# Tuning an antibody against a DUF4325 protein

The surface this antibody covered was built from a strand, the loop following it and neighbouring helices, with hydrophobic side chains lying among charged ones. It belonged to a DUF4325 domain-containing protein from Rhodospirillales. Structures and outcomes here were all computed rather than measured, and could be mistaken.

Target sequence: MATIKIKIYDVVGGGEFVDTSDGHKVHDLVAKAIESGDVADLSFQGGTQIITAFTNAAIGQLYNEFSEDEIRRHLRLTDLPDGFSDTLVKSINRAKRYFANKDDADSIEENE

Starting antibody variable domains: VH: QVQLQQSGPELVKPGASVKISCKASGYISTSDAISWVKQRPGEGPEWIGRIIISIDIESSTGKFKDKATLTADKSSNTAYIHLSSLTSEDSAVYFCARKGDNGSFAYWGQGTTLTVSS VL: DIQMTQSPASLSASVGEAVTITCRLSENVGNEFAWYQQKQGKSPQLLVYRASSLAEGVPSRFSGSGSGTQFSLKINSLQPEDFGTYYCQHYWYWSFTFGGGTKLEIK

Folding the sequences together gives this model.
Amino acid sequence: MATIKIKIYDVVGGGEFVDTSDGHKVHDLVAKAIESGDVADLSFQGGTQIITAFTNAAIGQLYNEFSEDEIRRHLRLTDLPDGFSDTLVKSINRAKRYFANKDDADSIEENE
Amino acid sequence: QVQLQQSGPELVKPGASVKISCKASGYISTSDAISWVKQRPGEGPEWIGRIIISIDIESSTGKFKDKATLTADKSSNTAYIHLSSLTSEDSAVYFCARKGDNGSFAYWGQGTTLTVSS
Amino acid sequence: DIQMTQSPASLSASVGEAVTITCRLSENVGNEFAWYQQKQGKSPQLLVYRASSLAEGVPSRFSGSGSGTQFSLKINSLQPEDFGTYYCQHYWYWSFTFGGGTKLEIK
């Protein structure tokens, strides 16, 4: 089990973590590390802005592919600014509710 | 009003693992986190990292990645620190702490003394 | 890594005197800075947050000042209950780092 450093700033090319396509690039790197049985060390260093369009694509989508236990074991966040936590939590909790109810797809909640 | 109650002292042998708990009362924010702090005798406190209880994902600087794993049980509003491969360097008091309205640690648990003794 | 130097490491003063404790940092943390008091065998207790704001219940003889890379805690008219160890702390951005401490002894 290795630790794979993923620096969002380098993937995005700047401190504004706001674009869905950048989110997908980050997602693919994290997913590759998890699939390999490695720990994804996802660094927020240098971030100045974050929105749910990015976090839904980058992190929320992981809950479609991996169990919560796999994500907890294989994803660590580093250098997370305090001001980013609320946006991240919104994306993760929405993803957990949506994907946890896959067997009951007709019960999926629509939330803003 | 906000209270953090930690599990009792631990005496363990080198190479063992230990799990220390911190139960929070009056805590309801979905974005709020519990931090863990290590303090060796005669030394200043050292921040280990934090666990965001609602999502059970830790954040830190990575310094303790090979020593400490932070987890949470949302249903019991309890945070945990798991310390592995213990050595005498891990003997310390471990505190849990929670931020107040202004980003500083306003609420502290009573501390849990860990002694690693051969 | 933001380096912090807290000084002095120890300090002895009489009841009624004023003392100043300082912290210097290698990087600018704005006002994301706090001071704590710790009595032996107890958890730290918040004194000052945001560099200069007193926490609830803290006597007005305590004051914090500074910004950026240099911060001070002043205690005017020391009382017997003020002995203990004092720690500075930044909570800038993504980490929380404490100073090495100042042991204050009342003489």

Binder residues are marked HC (heavy chain) or LC (light chain), and unmarked residues are the target's. Numbering runs sequentially along each chain, not by an antibody scheme. Each step altered the template, meaning the best design so far.

## The heavy-chain loops

In the first step, tryptophan in place of both HC Ser31 and HC Glu58 was expected to weaken the complex. The serine had hydrogen-bonded to Asp86, while the glutamate had formed a salt bridge with Arg76 and a backbone hydrogen bond with Leu77. The variant could not be placed reliably, perhaps because bulky rings suited these polar sites poorly.

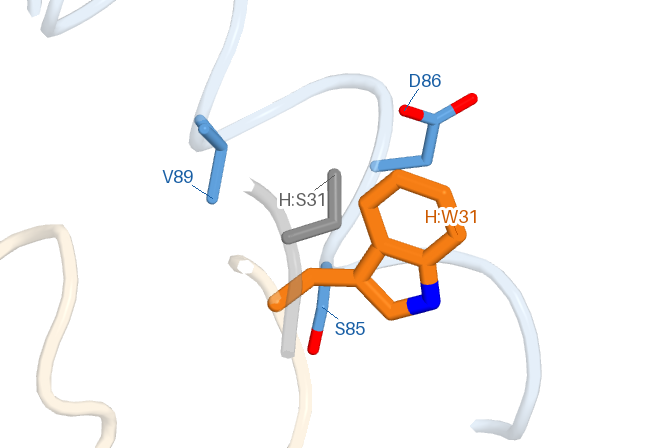
Tryptophan in place of HC Ser31 near Ser85, Asp86 and Val89, with the old side chain gray, the new one orange and target residues blue. The close-ups each come from a single predicted structure, whose polar contacts are dashed; only those that persist from model to model count as bonds in the text.

Carrying glycine in place of HC Ser59, the antibody was probably a weaker binder than the template. The serine had rested against Leu77 and Leu80. Glycine removed that packing and presumably loosened the loop, and no dependable pose emerged.

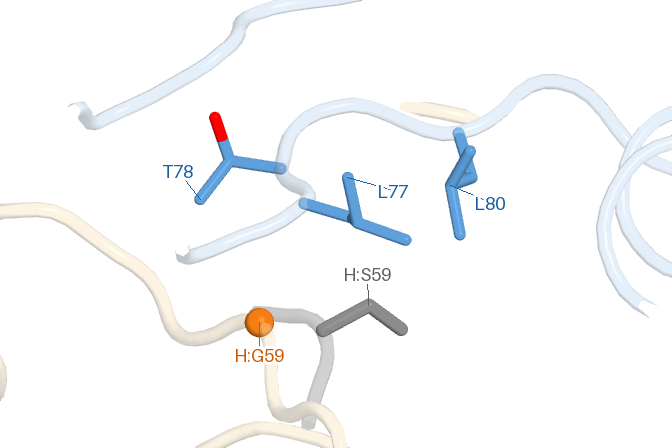
Glycine in place of HC Ser59, beside Leu77, Thr78 and Leu80.

## The light chain and the helical face

With histidine in place of LC Tyr93 and tyrosine in place of LC Trp94, the target was predicted to find a tighter partner. LC Tyr93 had packed on Pro81 and hydrogen-bonded to the backbones of Gly47 and Asp82, whereas histidine made no steady contact. LC Trp94 had lain against Gln45, Asp79 and Leu80, hydrogen-bonding to Asp79; the smaller tyrosine packed on Asp79 and Pro81. HC Glu58 also gained packing on Arg76. These contacts did not clearly explain the gain, but the pair became part of the template.

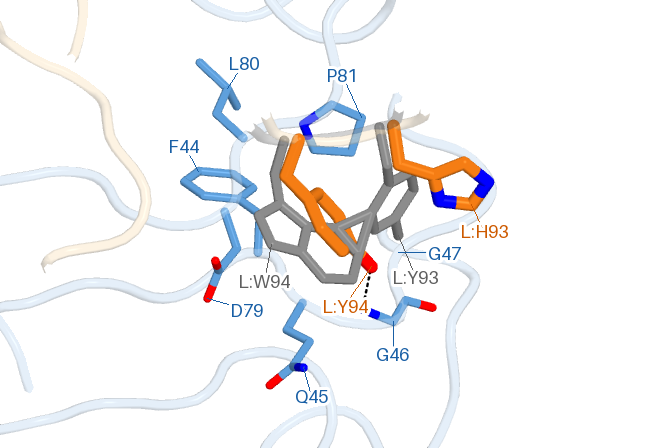
Histidine in place of LC Tyr93 and tyrosine in place of LC Trp94, near Gln45, Gly47, Asp79 and Pro81.

Histidine in place of HC Ser54, with tryptophan in place of LC Tyr94, was expected to weaken the complex greatly. The serine had only grazed Val89, Asn93 and Lys96, and the tyrosine had packed on Asp79 and Pro81. Both replacements added bulk, but with the pose uncertain, neither could be singled out.

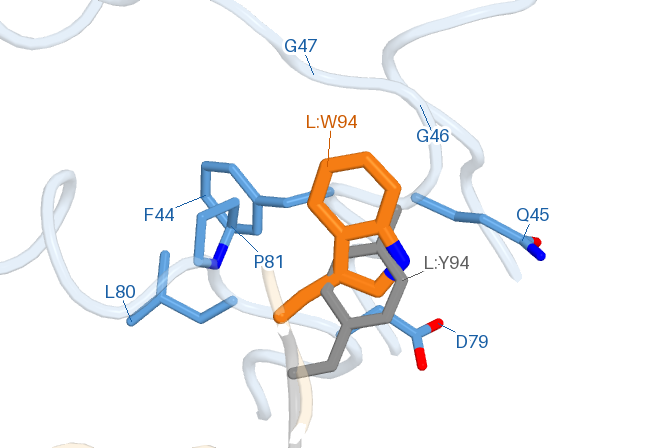
Tryptophan in place of LC Tyr94, near Gln45, Asp79, Leu80 and Pro81.

Carrying asparagine in place of HC Ser31 and arginine in place of HC Ser54, the antibody was probably a far weaker binder. No convincing complex was modelled. Asparagine may have failed to reproduce serine's short hydrogen bond to Asp86, or arginine may have sat poorly near the positive Lys96.

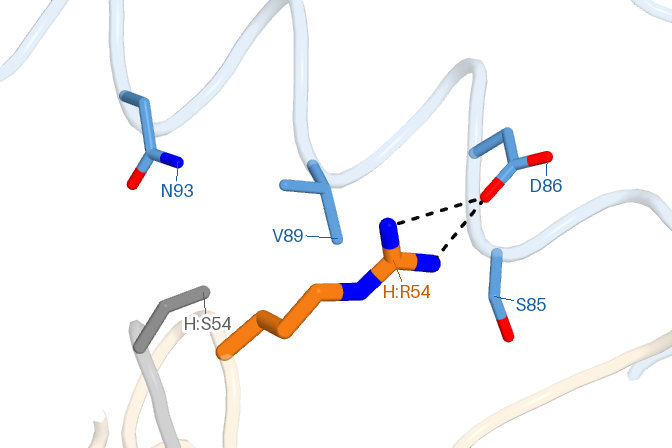
Arginine in place of HC Ser54, facing Ser85, Asp86, Val89 and Asn93.

## Along the strand

With leucine in place of HC Ile57 and glycine in place of HC Ser59, the target was predicted to find a much tighter partner. Isoleucine had packed on Leu77 alone; leucine, which branches farther from the backbone, reached Ile71 too. Glycine gave up serine's packing on Leu77 and Leu80 and merely brushed the strand. HC Arg50 traded its Asp82 salt bridge and its hydrogen bond to the Leu80 backbone for a bond to the Leu77 backbone, and HC Ser60 lost its backbone bond with Leu77.

Glycine alone had fared worse earlier, so its effect may have depended on the leucine or the changed light chain. Both substitutions were carried forward.

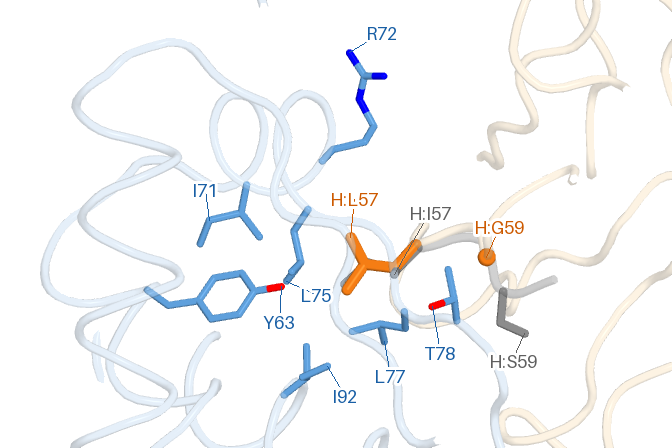
Leucine in place of HC Ile57 and glycine in place of HC Ser59, near Ile71, Leu75, Leu77 and Thr78.

Tyrosine in place of HC Leu57, with lysine in place of LC Tyr94, was expected to weaken the complex severely. The leucine had fitted against Ile71 and Leu77, while LC Tyr94 by then covered Gln45, Asp79, Leu80 and Pro81 and hydrogen-bonded to the Gly46 backbone. The variant had no trustworthy pose. A ring may have crowded the first site, and lysine offered no flat face for the second.

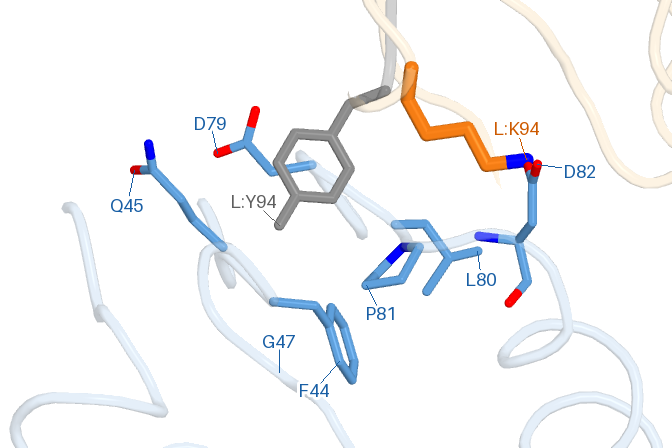
Lysine in place of LC Tyr94, laid onto the template's pose near Gln45, Asp79, Leu80 and Pro81.

Carrying glutamine in place of HC Glu58, the antibody was probably a stronger binder, and it became the template. Glutamine kept the packing on Arg76 and the backbone bond with Leu77, but lost the salt bridge. Exposed salt bridges often contribute little once the cost of shedding water is paid, and a neutral side chain may have better suited the acidic surface nearby.

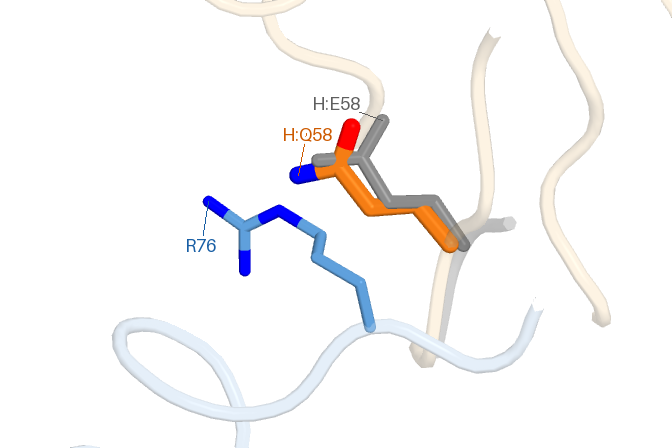
Glutamine in place of HC Glu58, beside Arg76.

With proline in place of HC Leu57, the target was predicted to find a far looser partner. Leucine's hold on Ile71 and Leu77 gave way to an unresolved pose. Proline has little reach and restricts the backbone, which may also have disturbed the neighbouring bond to the strand.

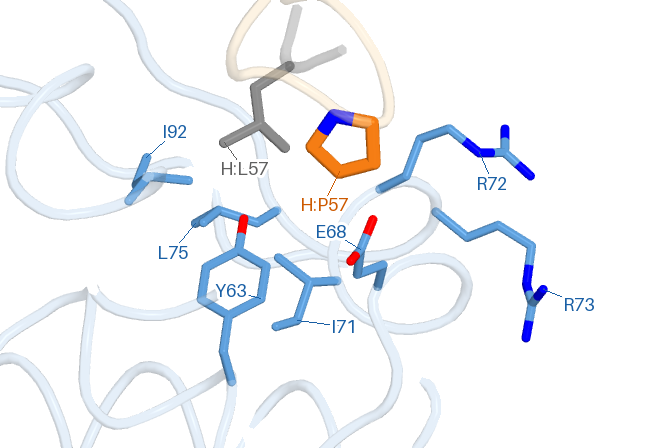
Proline in place of HC Leu57, laid onto the template's pose near Tyr63, Ile71, Arg72 and Leu75.

Serine in place of HC Gly59, with glycine in place of LC Trp92, was expected to weaken the complex sharply. Neither residue at LC position 92 touched the target steadily. Serine packed on Leu77, which glycine had only skimmed, and HC Arg50 swung from Leu77 back to Leu80 and Asp82. HC Leu57 lost Ile71, hinting that this hydrophobic contact mattered more than the recovered salt bridge, though the tryptophan may also have supported its own loop.

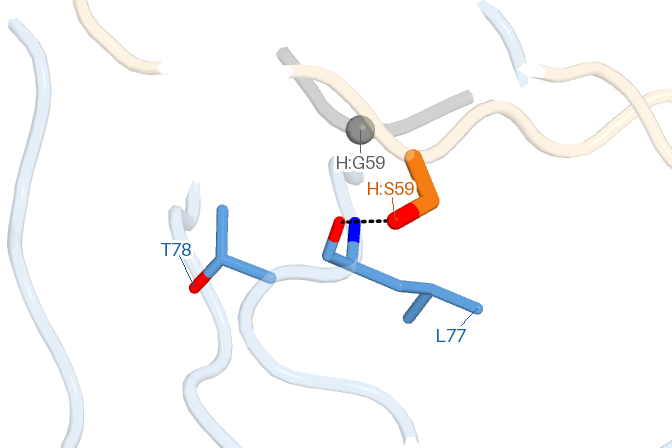
Serine in place of HC Gly59, beside Leu77 and Thr78.

## Between strand and helices

Carrying phenylalanine in place of HC Arg50 and arginine in place of HC Ser54, the antibody was probably a much weaker binder. Phenylalanine packed on Leu77 but could not replace the hydrogen bond to its backbone. The new arginine leaned on Val89, which serine had scarcely reached, while HC Ser31 lost its packing on Ser85. The added packing apparently did not repay the losses.

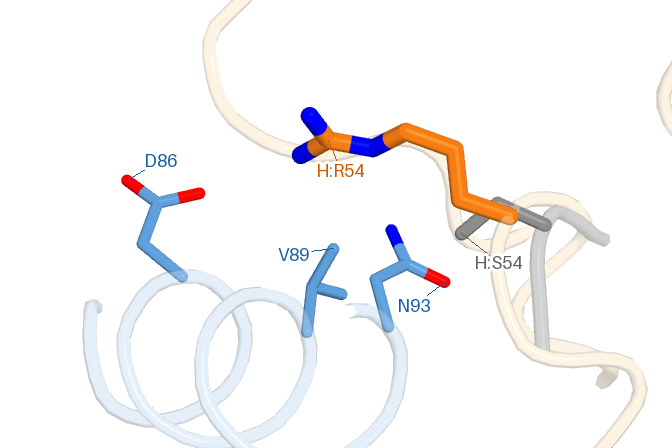
Arginine in place of HC Ser54, near Asp86, Val89 and Asn93.

With arginine in place of HC Ser31 and aspartate in place of HC Ser54, the target was predicted to find a much looser partner. Arginine abandoned serine's contacts with Ser85 and Asp86, packing on Val89 and pairing with Glu112. Aspartate, engaging the helix more than serine had, packed on Val89 and hydrogen-bonded to Asn93. The whole pose shifted, so these new contacts may have cost the antibody its fit elsewhere.

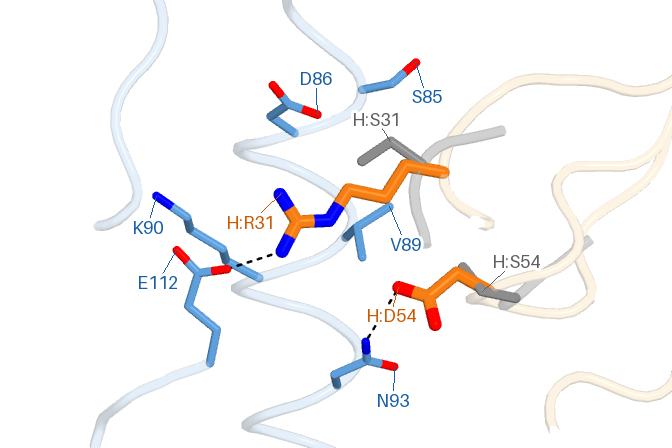
Arginine in place of HC Ser31 and aspartate in place of HC Ser54, near Asp86, Val89, Asn93 and Glu112.

Phenylalanine in place of HC Arg50, with leucine in place of HC Asp56, was expected to weaken the complex greatly. Phenylalanine again swapped a hydrogen bond for packing on Leu77. Aspartate had packed and paired with Arg72, whereas leucine hardly reached it or Glu68. HC Ser31 gained a backbone bond to Ser85, but HC Leu57 lost Ile71 and LC Tyr94 lost Pro81, suggesting that the disturbance had spread.

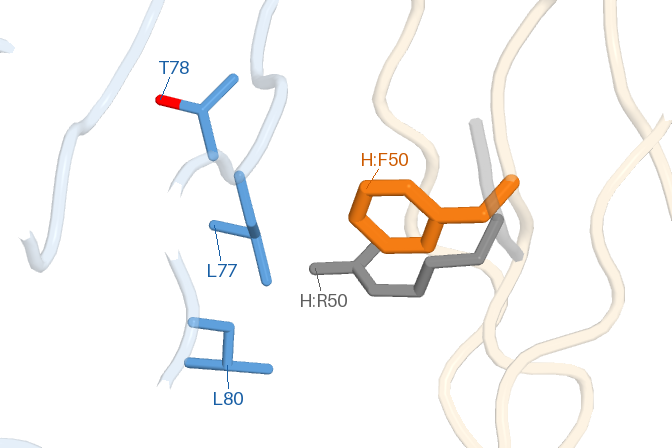
Phenylalanine in place of HC Arg50, beside Leu77, Thr78 and Leu80.

Carrying serine in place of HC Gly59 and histidine in place of HC Asn102, the antibody was probably a far weaker binder. HC position 102 made no steady contact either way. Unlike glycine, serine packed on Leu77 and hydrogen-bonded to its backbone, and HC Lys65 gained a backbone bond to Arg76. HC Arg50 again lost its bond to Leu77, suggesting that in this template glycine left it room.

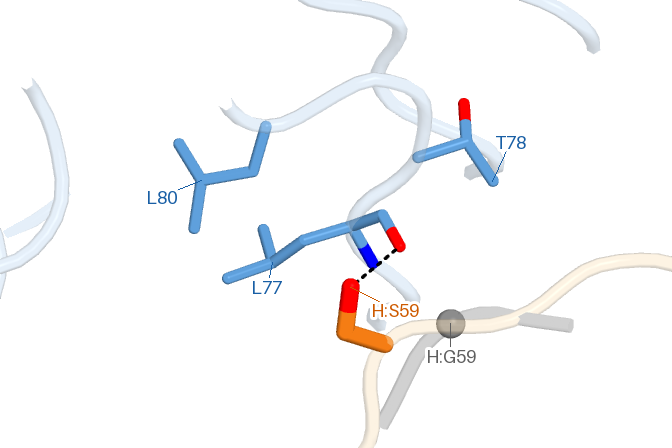
Serine in place of HC Gly59, near Leu77, Thr78 and Leu80.

## Around the rim

With isoleucine in place of HC Ser31 and tyrosine in place of LC His93, the target was predicted to find a far looser partner. Serine had packed on Ser85 and Asp86 and bonded to the latter, while histidine had lightly touched Gln45 and Asp79. The pose became uncertain. Isoleucine's lack of a hydroxyl was one plausible cause, and tyrosine's bulk another.

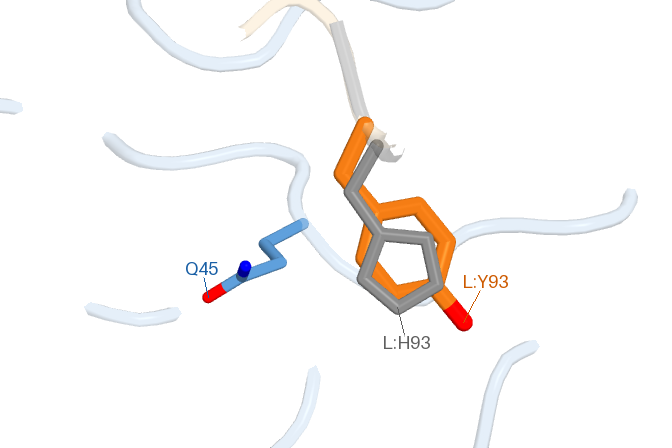
Tyrosine in place of LC His93, laid onto the template's pose near Gln45.

Isoleucine in place of HC Ser31, with asparagine in place of HC Asp56, was expected to weaken the complex severely. This removed both the hydroxyl that bonded to Asp86 and the charge that paired with Arg72, and the modelling settled on no clear arrangement.

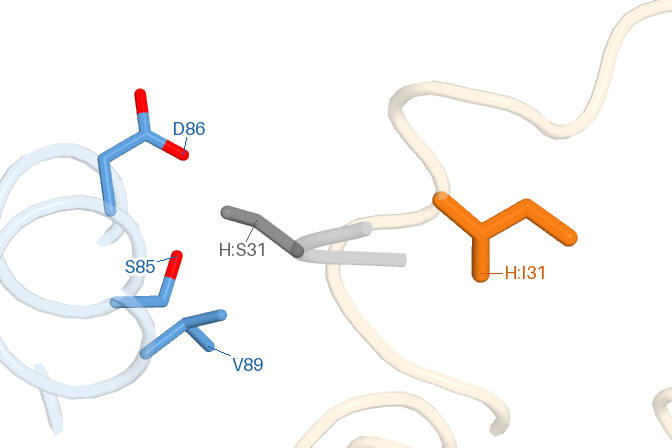
Isoleucine in place of HC Ser31, laid onto the template's pose near Ser85, Asp86 and Val89.

Carrying threonine in place of HC Asp56, the antibody was probably a much weaker binder. Neutral threonine could not maintain the salt bridge with Arg72, and no reliable pose remained. As a lone substitution, it gave the clearest sign that this site favored aspartate.

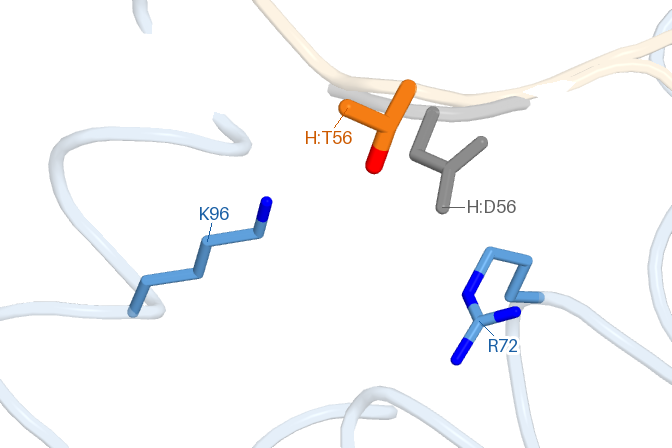
Threonine in place of HC Asp56, near Arg72 and Lys96.

With threonine in place of HC Ile55 and glycine in place of LC Tyr94, the target was predicted to find a much looser partner. Isoleucine had covered Val89 and Ile92, and tyrosine had covered Asp79, Leu80 and Pro81. Shrinking both presumably removed too much packing, and the variant could not be positioned with confidence.

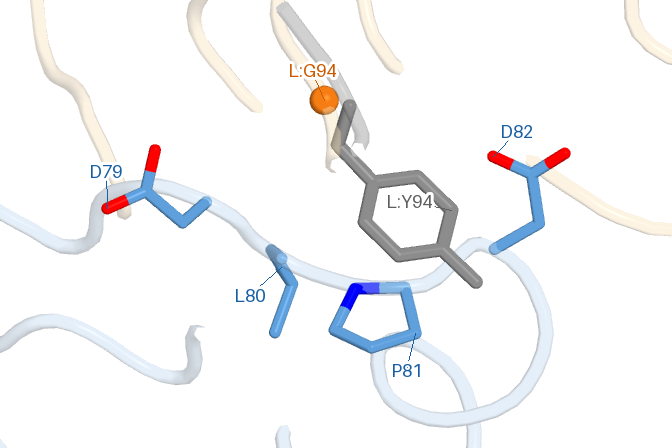
Glycine in place of LC Tyr94, laid onto the template's pose near Asp79, Leu80, Pro81 and Asp82.

## The whole interface

The best design came from the eighth step, and carried HC Leu57, HC Gln58, HC Gly59, LC His93 and LC Tyr94. It was predicted to bind far better than the starting antibody, with a confidently modelled interface.

Final sequences: VH: QVQLQQSGPELVKPGASVKISCKASGYISTSDAISWVKQRPGEGPEWIGRIIISIDLQGSTGKFKDKATLTADKSSNTAYIHLSSLTSEDSAVYFCARKGDNGSFAYWGQGTTLTVSS VL: DIQMTQSPASLSASVGEAVTITCRLSENVGNEFAWYQQKQGKSPQLLVYRASSLAEGVPSRFSGSGSGTQFSLKINSLQPEDFGTYYCQHYWHYSFTFGGGTKLEIK

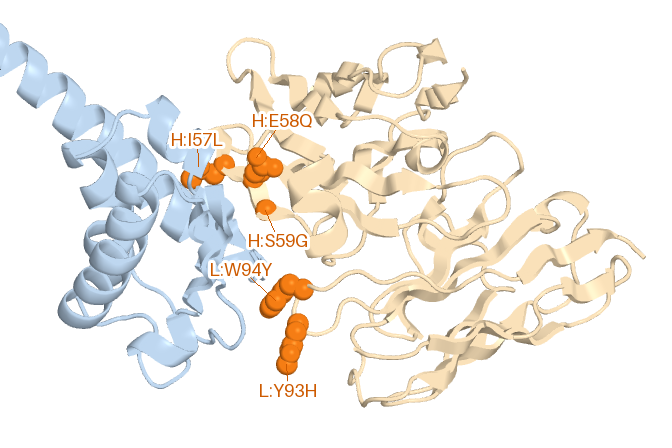
The final complex, with the target pale blue, the binder pale orange and side chains that differ from the start as orange spheres.

The predictions favored a hydrophobic centre, with HC Leu57 against Ile71 and Leu77, HC Ile55 against Val89 and Ile92, and the ring of LC Tyr94 over Asp79, Leu80 and Pro81. Along the strand, they favored neutral HC Gln58 beside Arg76, and HC Arg50 bonding to the Leu77 backbone, apparently given room by HC Gly59. Around this centre, they favored negative HC Asp56 for Arg72 and the small hydroxyl of HC Ser31 for Asp86. HC Lys99 paired with Asp82 but was never varied.

The clearest things to avoid were proline at HC position 57 and loss of the aspartate at HC position 56. Larger side chains at HC positions 31 and 54, phenylalanine at HC position 50, and lysine or glycine at LC position 94 also fared poorly in the predictions, though only ever alongside another substitution.